# Antibody side chains at the surface of Urm1

The target was ubiquitin-related modifier 1 homolog (Urm1), a small ubiquitin-like protein from Dictyostelium discoideum.

Target sequence: MKVKIELSGGLELLFDKKKVHEIEFSDKNEIPLKDLILYMRDNLLKERSELFVVDDTVRPGILVLINDADWELFGGISYNVEDKDTIIFISTLHGG

Its site combined exposed strands, a helical patch and polar loops. The binder was an antibody Fv.

Starting sequences: VH: EVQLVQSGAEVKKPGSSVKVSCKASGGTFSNYEVSWVRQAPGQGLEWMGGILLIGGKPNYAQKFQGRVTITADESTSTAYMELSSLRSEDTAVYYCARGPVRPSANVDYSWSWGQGTLVTVSS VL: NFMLTQPHSVSESPGKTVTISCTRSSGAFFSASYYWYQQRPGSAPTTVIYRGDDRSSGVPDRFSGSIDSSSNSASLTISGLKTEDEADYYCQSLDVLTLTRVFGGGTKLTVL

Folding the sequences together gives this model.
């Protein structure tokens, strides 16, 4: 399966300034979004992991879209990522 | 093939309301978004609002907040747009458009457009 | 909120290539959230490009979409121009903070 990841709001800086990542999982038809996030942490992230992942999910203040929709409409971290999905991560870096 | 059929043209007086319907066929209704887009004579496309059918939750452009109401009836595969407090500048063709939310449920991820509904607001 | 700015009109000769720009006033484009539509006079719009660079069914491969993050813009490129390509073209994108959609002002393409 093929998945596209898009990063914004400064998150791309944690990934060597690369905003778009295209990943192929040749042995799978779907993966849990949790597993995609951990794959990103372990294989794509270049800097401090705590700025992206906390407790096996995204750090508070990161918005997640599945295609054009808020991930919460599809079960959030429990969503099963499918072929040709685009997952968008946006840091909203807030004080407080 | 998906086809969006809208209700017929209307002539309205200022201060009144209009409700336009958009009936869809084909596919699972909950995997779609329906948008309402208008086009005044000689002008461009203007997004008014939309509804994600999975949650039944509408979003509106700030310009239309408080005047537009978008609803959907899943059992009839029909979406509705109601615009209140009509003025002459609301004269336009009103389009509905439907787009899939997830690519794996569809071969073509394109938005489908209705034929348009002319609403004329005049005294 | 943001605005999408397109040139008002572009023109080019048959067989040539034209590029229509779509510049976002703030933030960056996400390829999954932007679309291009073609509208001929008297007709409803039709989708040409979805999700940044995917062509709608039946759209010739001479149509292509792209995103340029350095200039905060998206582009529609039409090569091998034909007179039938003469139409209005609109870009559209999602405001990811409000989950609302924004259209560009549209571009009239003339093929001379």
């Amino acid at each position: 399966m093929k998945v596209k990841i898009e990063l914004s709001g400064g998150l791309e800086l944690l990934f060597d300034k690369k905003k778009v990542h295209e990943i192929e999982f040749s042995d799978k038809n779907e993966i849990p979004l949790k597993d995609l996030i951990l794959y990103m942490r372990d294989n794509l992230l270049k800097e401090r992991s705590e700025l992206f992942v906390v407790d096996d999910t995204v750090r508070p203040g990161i918005l997640v879209l599945i295609n054009d929709a808020d991930w919460e409409l599809f079960g959030g971290i429990s969503y099963n990522v499918e072929d040709k999905d685009t997952i968008i991560f946006i840091s909203t870096l807030h004080g407080g | 093939e998906v086809q969006l059929v809208q209700s017929g043209a209307e002539v309205k007086k200022p201060g009144s309301s209009v409700k336009v319907s958009c009936k869809a066929s084909g596919g699972t209704f909950s995997n779609y978004e329906v948008s309402w887009v208008r086009q005044a004579p000689g002008q461009g496309l203007e997004w008014m609002g939309g509804i994600l059918l999975i949650g039944g939750k509408p979003n509106y452009a700030q310009k239309f907040q408080g005047r537009v109401t978008i609803t959907a009836d899943e059992s009839t595969s029909t979406a509705y747009m109601e615009l209140s407090s009509l003025r002459s500048e609301d004269t336009a063709v009103y389009y509905c458009a439907r787009g899939p939310v997830r690519p794996s449920a569809n071969v073509d991820y394109s938005w489908s457009w209705g034929q348009g509904t002319l609403v004329t607001v005049s005294s | 909120n943001f605005m999408l700015t397109q040139p008002h009109s572009v023109s080019e000769s048959p067989g040539k290539t034209v590029t229509i720009s779509c510049t976002r006033s703030s933030g960056a484009f996400f390829s999954a959230s932007y679309y291009w539509y073609q509208q001929r006079p008297g007709s409803a719009p039709t989708t040409v490009i979805y999700r940044g660079d995917d062509r709608s069914s039946g759209v010739p491969d001479r149509f292509s979409g792209s995103i340029d993050s350095s200039s905060n813009s998206a582009s529609l490129t039409i090569s091998g121009l034909k007179t039938e390509d003469e139409a209005d073209y609109y870009c559209q994108s999602l405001d990811v903070l409000t989950l609302t959609r924004v259209f560009g002002g549209g571009t009239k393409l003339t093929v001379l």

The strands presented hydrophobic L63, L65, I88 and I90 beside polar E6 and S8. L73 and F74 formed the helical patch, and the loops supplied N67, D68 and E82 through D85.

Binder residues are marked HC (heavy chain) or LC (light chain), and unmarked residues belong to the target. Numbering is sequential along each chain. All structures and outcomes came from computation, not measurement. Each variant was built on and compared with the working design, the best so far, initially the starting Fv.

## LC A28T/L99Y

This pair was predicted to weaken binding. LC T28 hydrogen-bonded to S8, which alanine had only grazed, and LC Y99 settled against L65 and A69, where leucine had made little contact. The added contacts did not explain the loss, and both swaps were dropped.

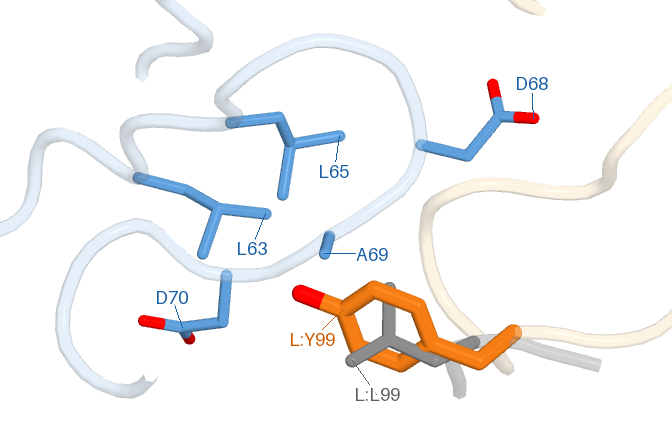
LC L99Y near L65, D68 and A69, with the old side chain gray, the new one orange and target residues blue. The close-ups each come from a single predicted structure, whose polar contacts are dashed; the text follows the consensus of the predictions, so the two can differ.

## LC F30K

Lysine here was expected to reduce affinity sharply and was rejected. LC F30 had lain across E6, S8, I88 and I90, whereas the variant could not be placed reliably on the target. Putting a charge where a ring had covered two isoleucines was probably costly.

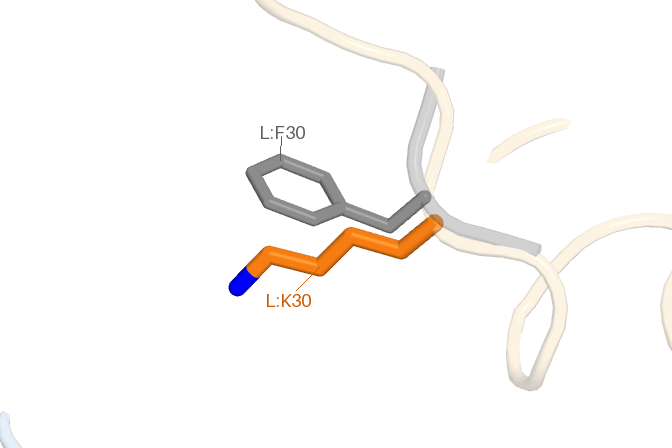
LC F30K, with the old binder laid onto the new pose and no target residue close enough to draw.

## HC S104K and LC L99R

Predicted binding stayed about the same, so neither swap was kept. HC K104 only brushed E82, as serine had. LC R99 replaced leucine's glancing contacts with a hydrogen bond to the D68 backbone, while contacts elsewhere were both gained and lost.

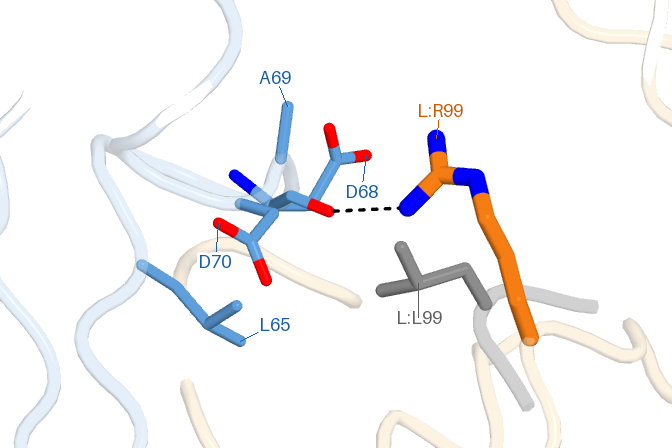
LC L99R beside L65, D68, A69 and D70.

## HC S104N and LC L94W

Together these swaps were predicted to weaken binding greatly, and they were discarded. LC L94 had rested against D68, and HC S104 had skimmed E82. The variant gave no dependable pose. Tryptophan may have been too bulky, but neither swap was tested alone.

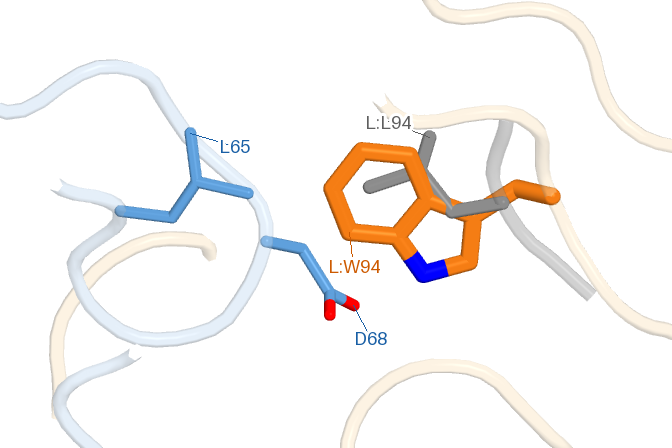
LC L94W with L65 and D68.

## HC Y109F

This swap was expected to enhance affinity, and it entered the working design. Tyrosine had scarcely reached N67. Phenylalanine sat against it, and the HC V101 backbone gained a hydrogen bond to the same residue. Removing the hydroxyl plausibly let the third HC loop settle closer.

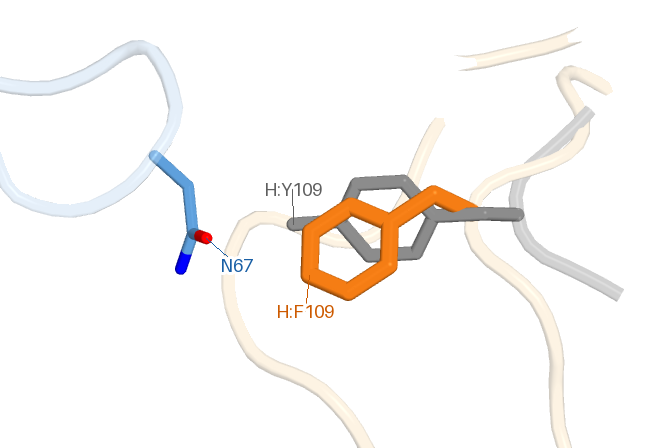
HC Y109F next to N67.

## HC P103K and LC R51Q

Expected affinity hardly moved, and the working design stood. HC K103 extended proline's D85 contact to N67 and K84, adding a backbone hydrogen bond to E82. LC Q51 kept the bond to T86 and gained one to K4, but lost arginine's bonds to N67 and K84. These changes may have cancelled.

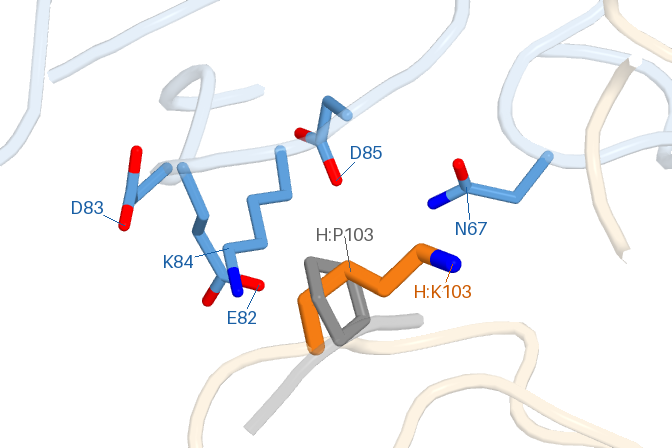
HC P103K among N67 and E82 through D85.

## HC K57A/G99R

The pair was predicted to strengthen binding and was carried forward. HC G99 had made no lasting contact, whereas arginine reached the N67 backbone with a hydrogen bond. HC V107 also met K84. HC position 57 had no steady contact before or after, making arginine the likelier contributor, though its effect was not isolated.

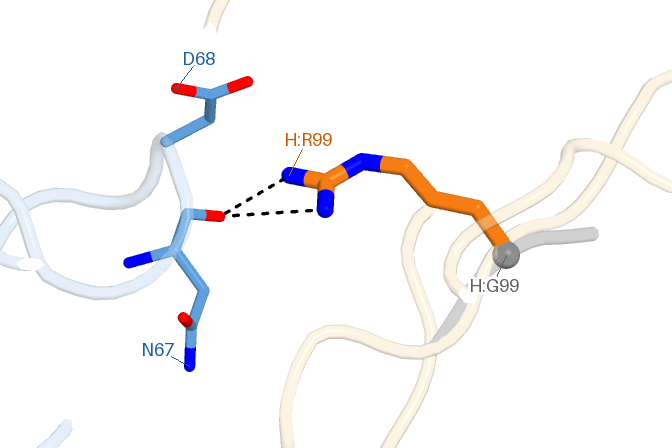
HC G99R with N67 and D68.

## LC F30Q/S31Y

These swaps were expected to reduce affinity and were set aside. LC Q30 only skimmed S8, I88 and I90, which phenylalanine had covered. LC Y31 met V20 and kept its backbone bond to E6, but lost serine's side-chain bond. New salt bridges from LC D53 and LC D54 to K4 apparently could not compensate.

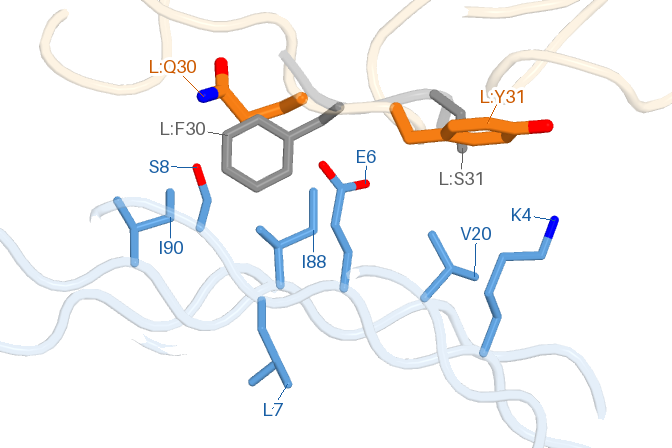
LC F30Q/S31Y near E6, S8, V20, I88 and I90.

## HC L52V/G56L

Stronger binding was predicted for this variant, which became the working design. HC V52 retained leucine's contacts with A69 and L73. HC L56 made no stable contact, although glycine had grazed L73. The benefit may have been indirect, since HC A57 now lay against L73 and LC A32 regained contact with T86.

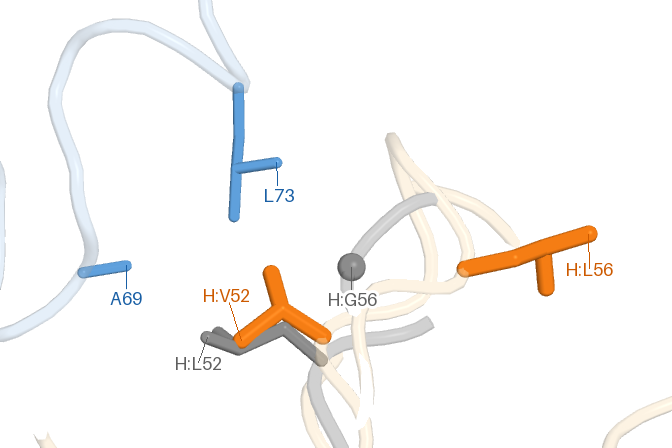
HC L52V/G56L with A69 and L73.

## LC A32S/L97F

This pair was expected to enhance affinity slightly, and both swaps were adopted. LC S32 gave up alanine's T86 contact but added a side-chain hydrogen bond to E6 alongside the backbone one. LC F97 covered L63 and I90, where leucine had only brushed L63 and T92. A hydroxyl suits a carboxylate and a ring suits a hydrophobic patch, so either could have helped.

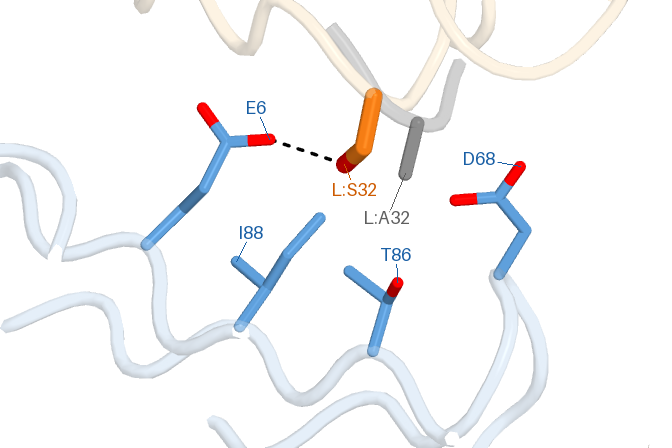
LC A32S near E6, D68, T86 and I88.

## LC A28E/F30I

Predicted affinity was essentially unchanged, and the pair was not retained. LC E28 formed hydrogen bonds to S8 and the G9 backbone that alanine had lacked. LC I30 still covered I88 and I90 but lost the ring's contacts with E6 and S8. Keeping the hydrophobic cover may have been enough.

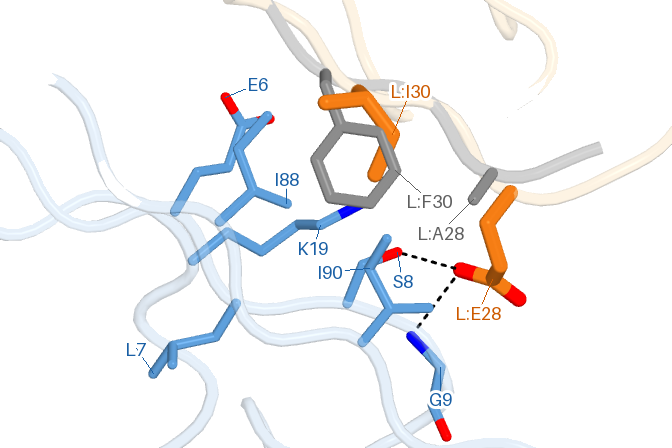
LC A28E/F30I beside E6, S8, G9, I88 and I90.

## HC N106G and LC F30I

This combination left predicted binding level and was passed over. HC position 106 made no steady contact with either residue. LC I30 lost the S8 contact but held E6, I88 and I90, again suggesting that an aliphatic side chain could stand in for the ring.

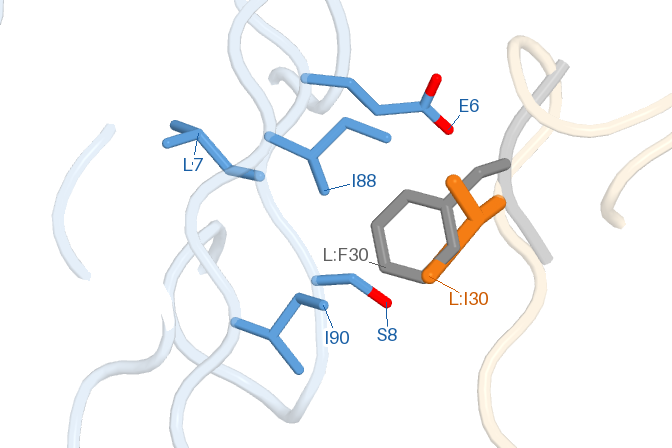
LC F30I with E6, S8, I88 and I90.

## HC F109R and LC F30Y

The variant was predicted to weaken binding and was dropped. HC R109 traded phenylalanine's N67 contact for a hydrogen bond to the K84 backbone, while LC R51 lost its own bond there. LC Y30 kept the ring's contacts and added a hydrogen bond to S8. Both positions became more polar, and either could have been responsible.

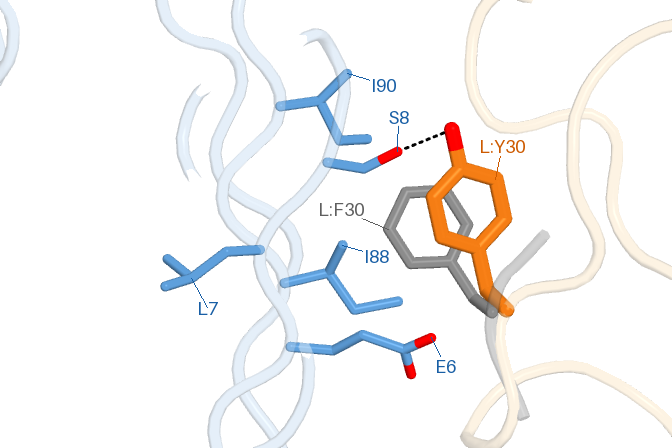
LC F30Y near E6, S8, I88 and I90.

## HC P103R and LC F30I

No appreciable change in affinity was expected, so the working design remained. Proline had lain along E82 through D85. HC R103 formed a salt bridge with D83 but also approached the positive K84, perhaps offsetting the attraction. Of the former ring's contacts, LC I30 kept E6 and I88.

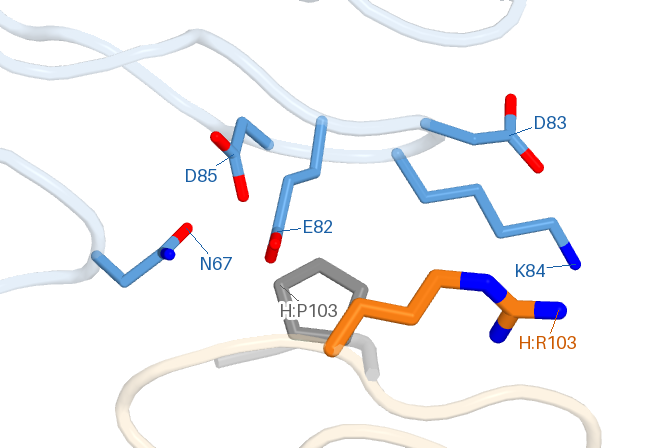
HC P103R beside N67 and E82 through D85.

## LC V96M/F97Y

These swaps were expected to reduce affinity, and neither was kept. LC M96 added I88 to valine's contacts with L65 and I90, while LC Y97 met L63 and I90 as phenylalanine had. A flexible methionine or an added hydroxyl may have fitted this hydrophobic patch less well, but the contacts gave no clear cause.

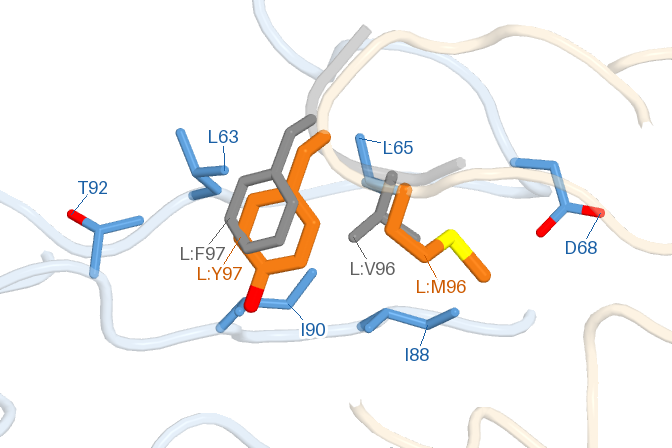
LC V96M/F97Y with L63, L65, I88 and I90.

## LC S56P

Proline made little difference to predicted binding and was not adopted. Neither residue engaged the target steadily. Elsewhere, LC R101 gained a salt bridge to D68 and HC S104 lost its hydrogen bonds to E82, suggesting that those bonds were dispensable or replaceable.

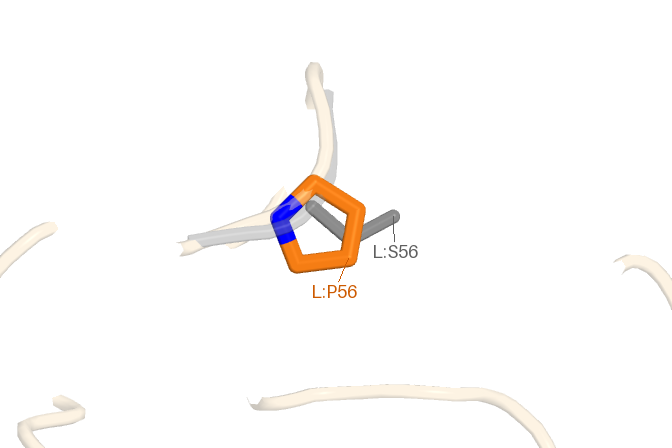
LC S56P, with no target residue close enough to draw.

## HC R99K and LC F30I

Expected affinity was about equal to that of the working design, which stayed in place. HC K99 preserved arginine's bond to the N67 backbone and added a salt bridge to D68, although the negative HC E33 also came near D68. LC I30 retained all of phenylalanine's partners.

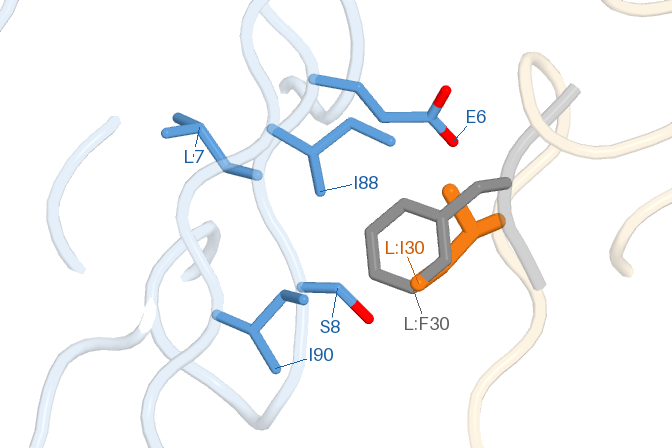
LC F30I alongside E6, L7, S8, I88 and I90.

## The final design

The best design combined HC L52V/G56L/K57A/G99R/Y109F with LC A32S/L97F. It was predicted to bind far more strongly than the starting Fv, with a confidently modelled interface.

Final sequences: VH: EVQLVQSGAEVKKPGSSVKVSCKASGGTFSNYEVSWVRQAPGQGLEWMGGIVLIGLAPNYAQKFQGRVTITADESTSTAYMELSSLRSEDTAVYYCARRPVRPSANVDFSWSWGQGTLVTVSS VL: NFMLTQPHSVSESPGKTVTISCTRSSGAFFSSSYYWYQQRPGSAPTTVIYRGDDRSSGVPDRFSGSIDSSSNSASLTISGLKTEDEADYYCQSLDVFTLTRVFGGGTKLTVL

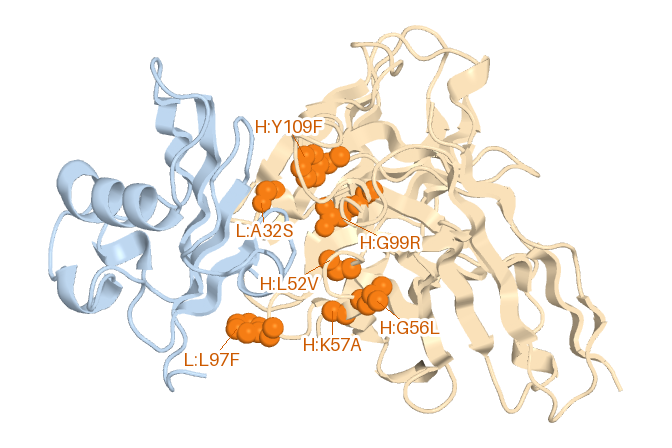
The final complex, with the target pale blue, the binder pale orange and side chains that differ from the start as orange spheres.

## What the target wanted from a binder

On the strands, the predictions favored hydrophobic cover: LC F30 over I88 and I90, with LC V96 and LC F97 over L63, L65 and I90. Isoleucine appeared tolerated at LC position 30. Nearby, the small hydroxyl-bearing LC S31 and LC S32 held E6 through both backbone and side chain.

At N67, they favored phenylalanine over tyrosine at HC position 109, and designs with a long, positive hydrogen-bond donor, arginine or lysine, at HC position 99. Nonpolar HC V52, HC I54 and HC A57 surrounded L73, while HC V101 and HC R102 met F74.

The clearest thing to avoid was lysine at LC position 30. Glutamine or tyrosine there, LC L94W, LC V96M/F97Y and HC F109R were also suspect, though tested only in pairs. Extra hydrogen bonds and salt bridges often brought no predicted gain, and were a poor exchange for hydrophobic cover.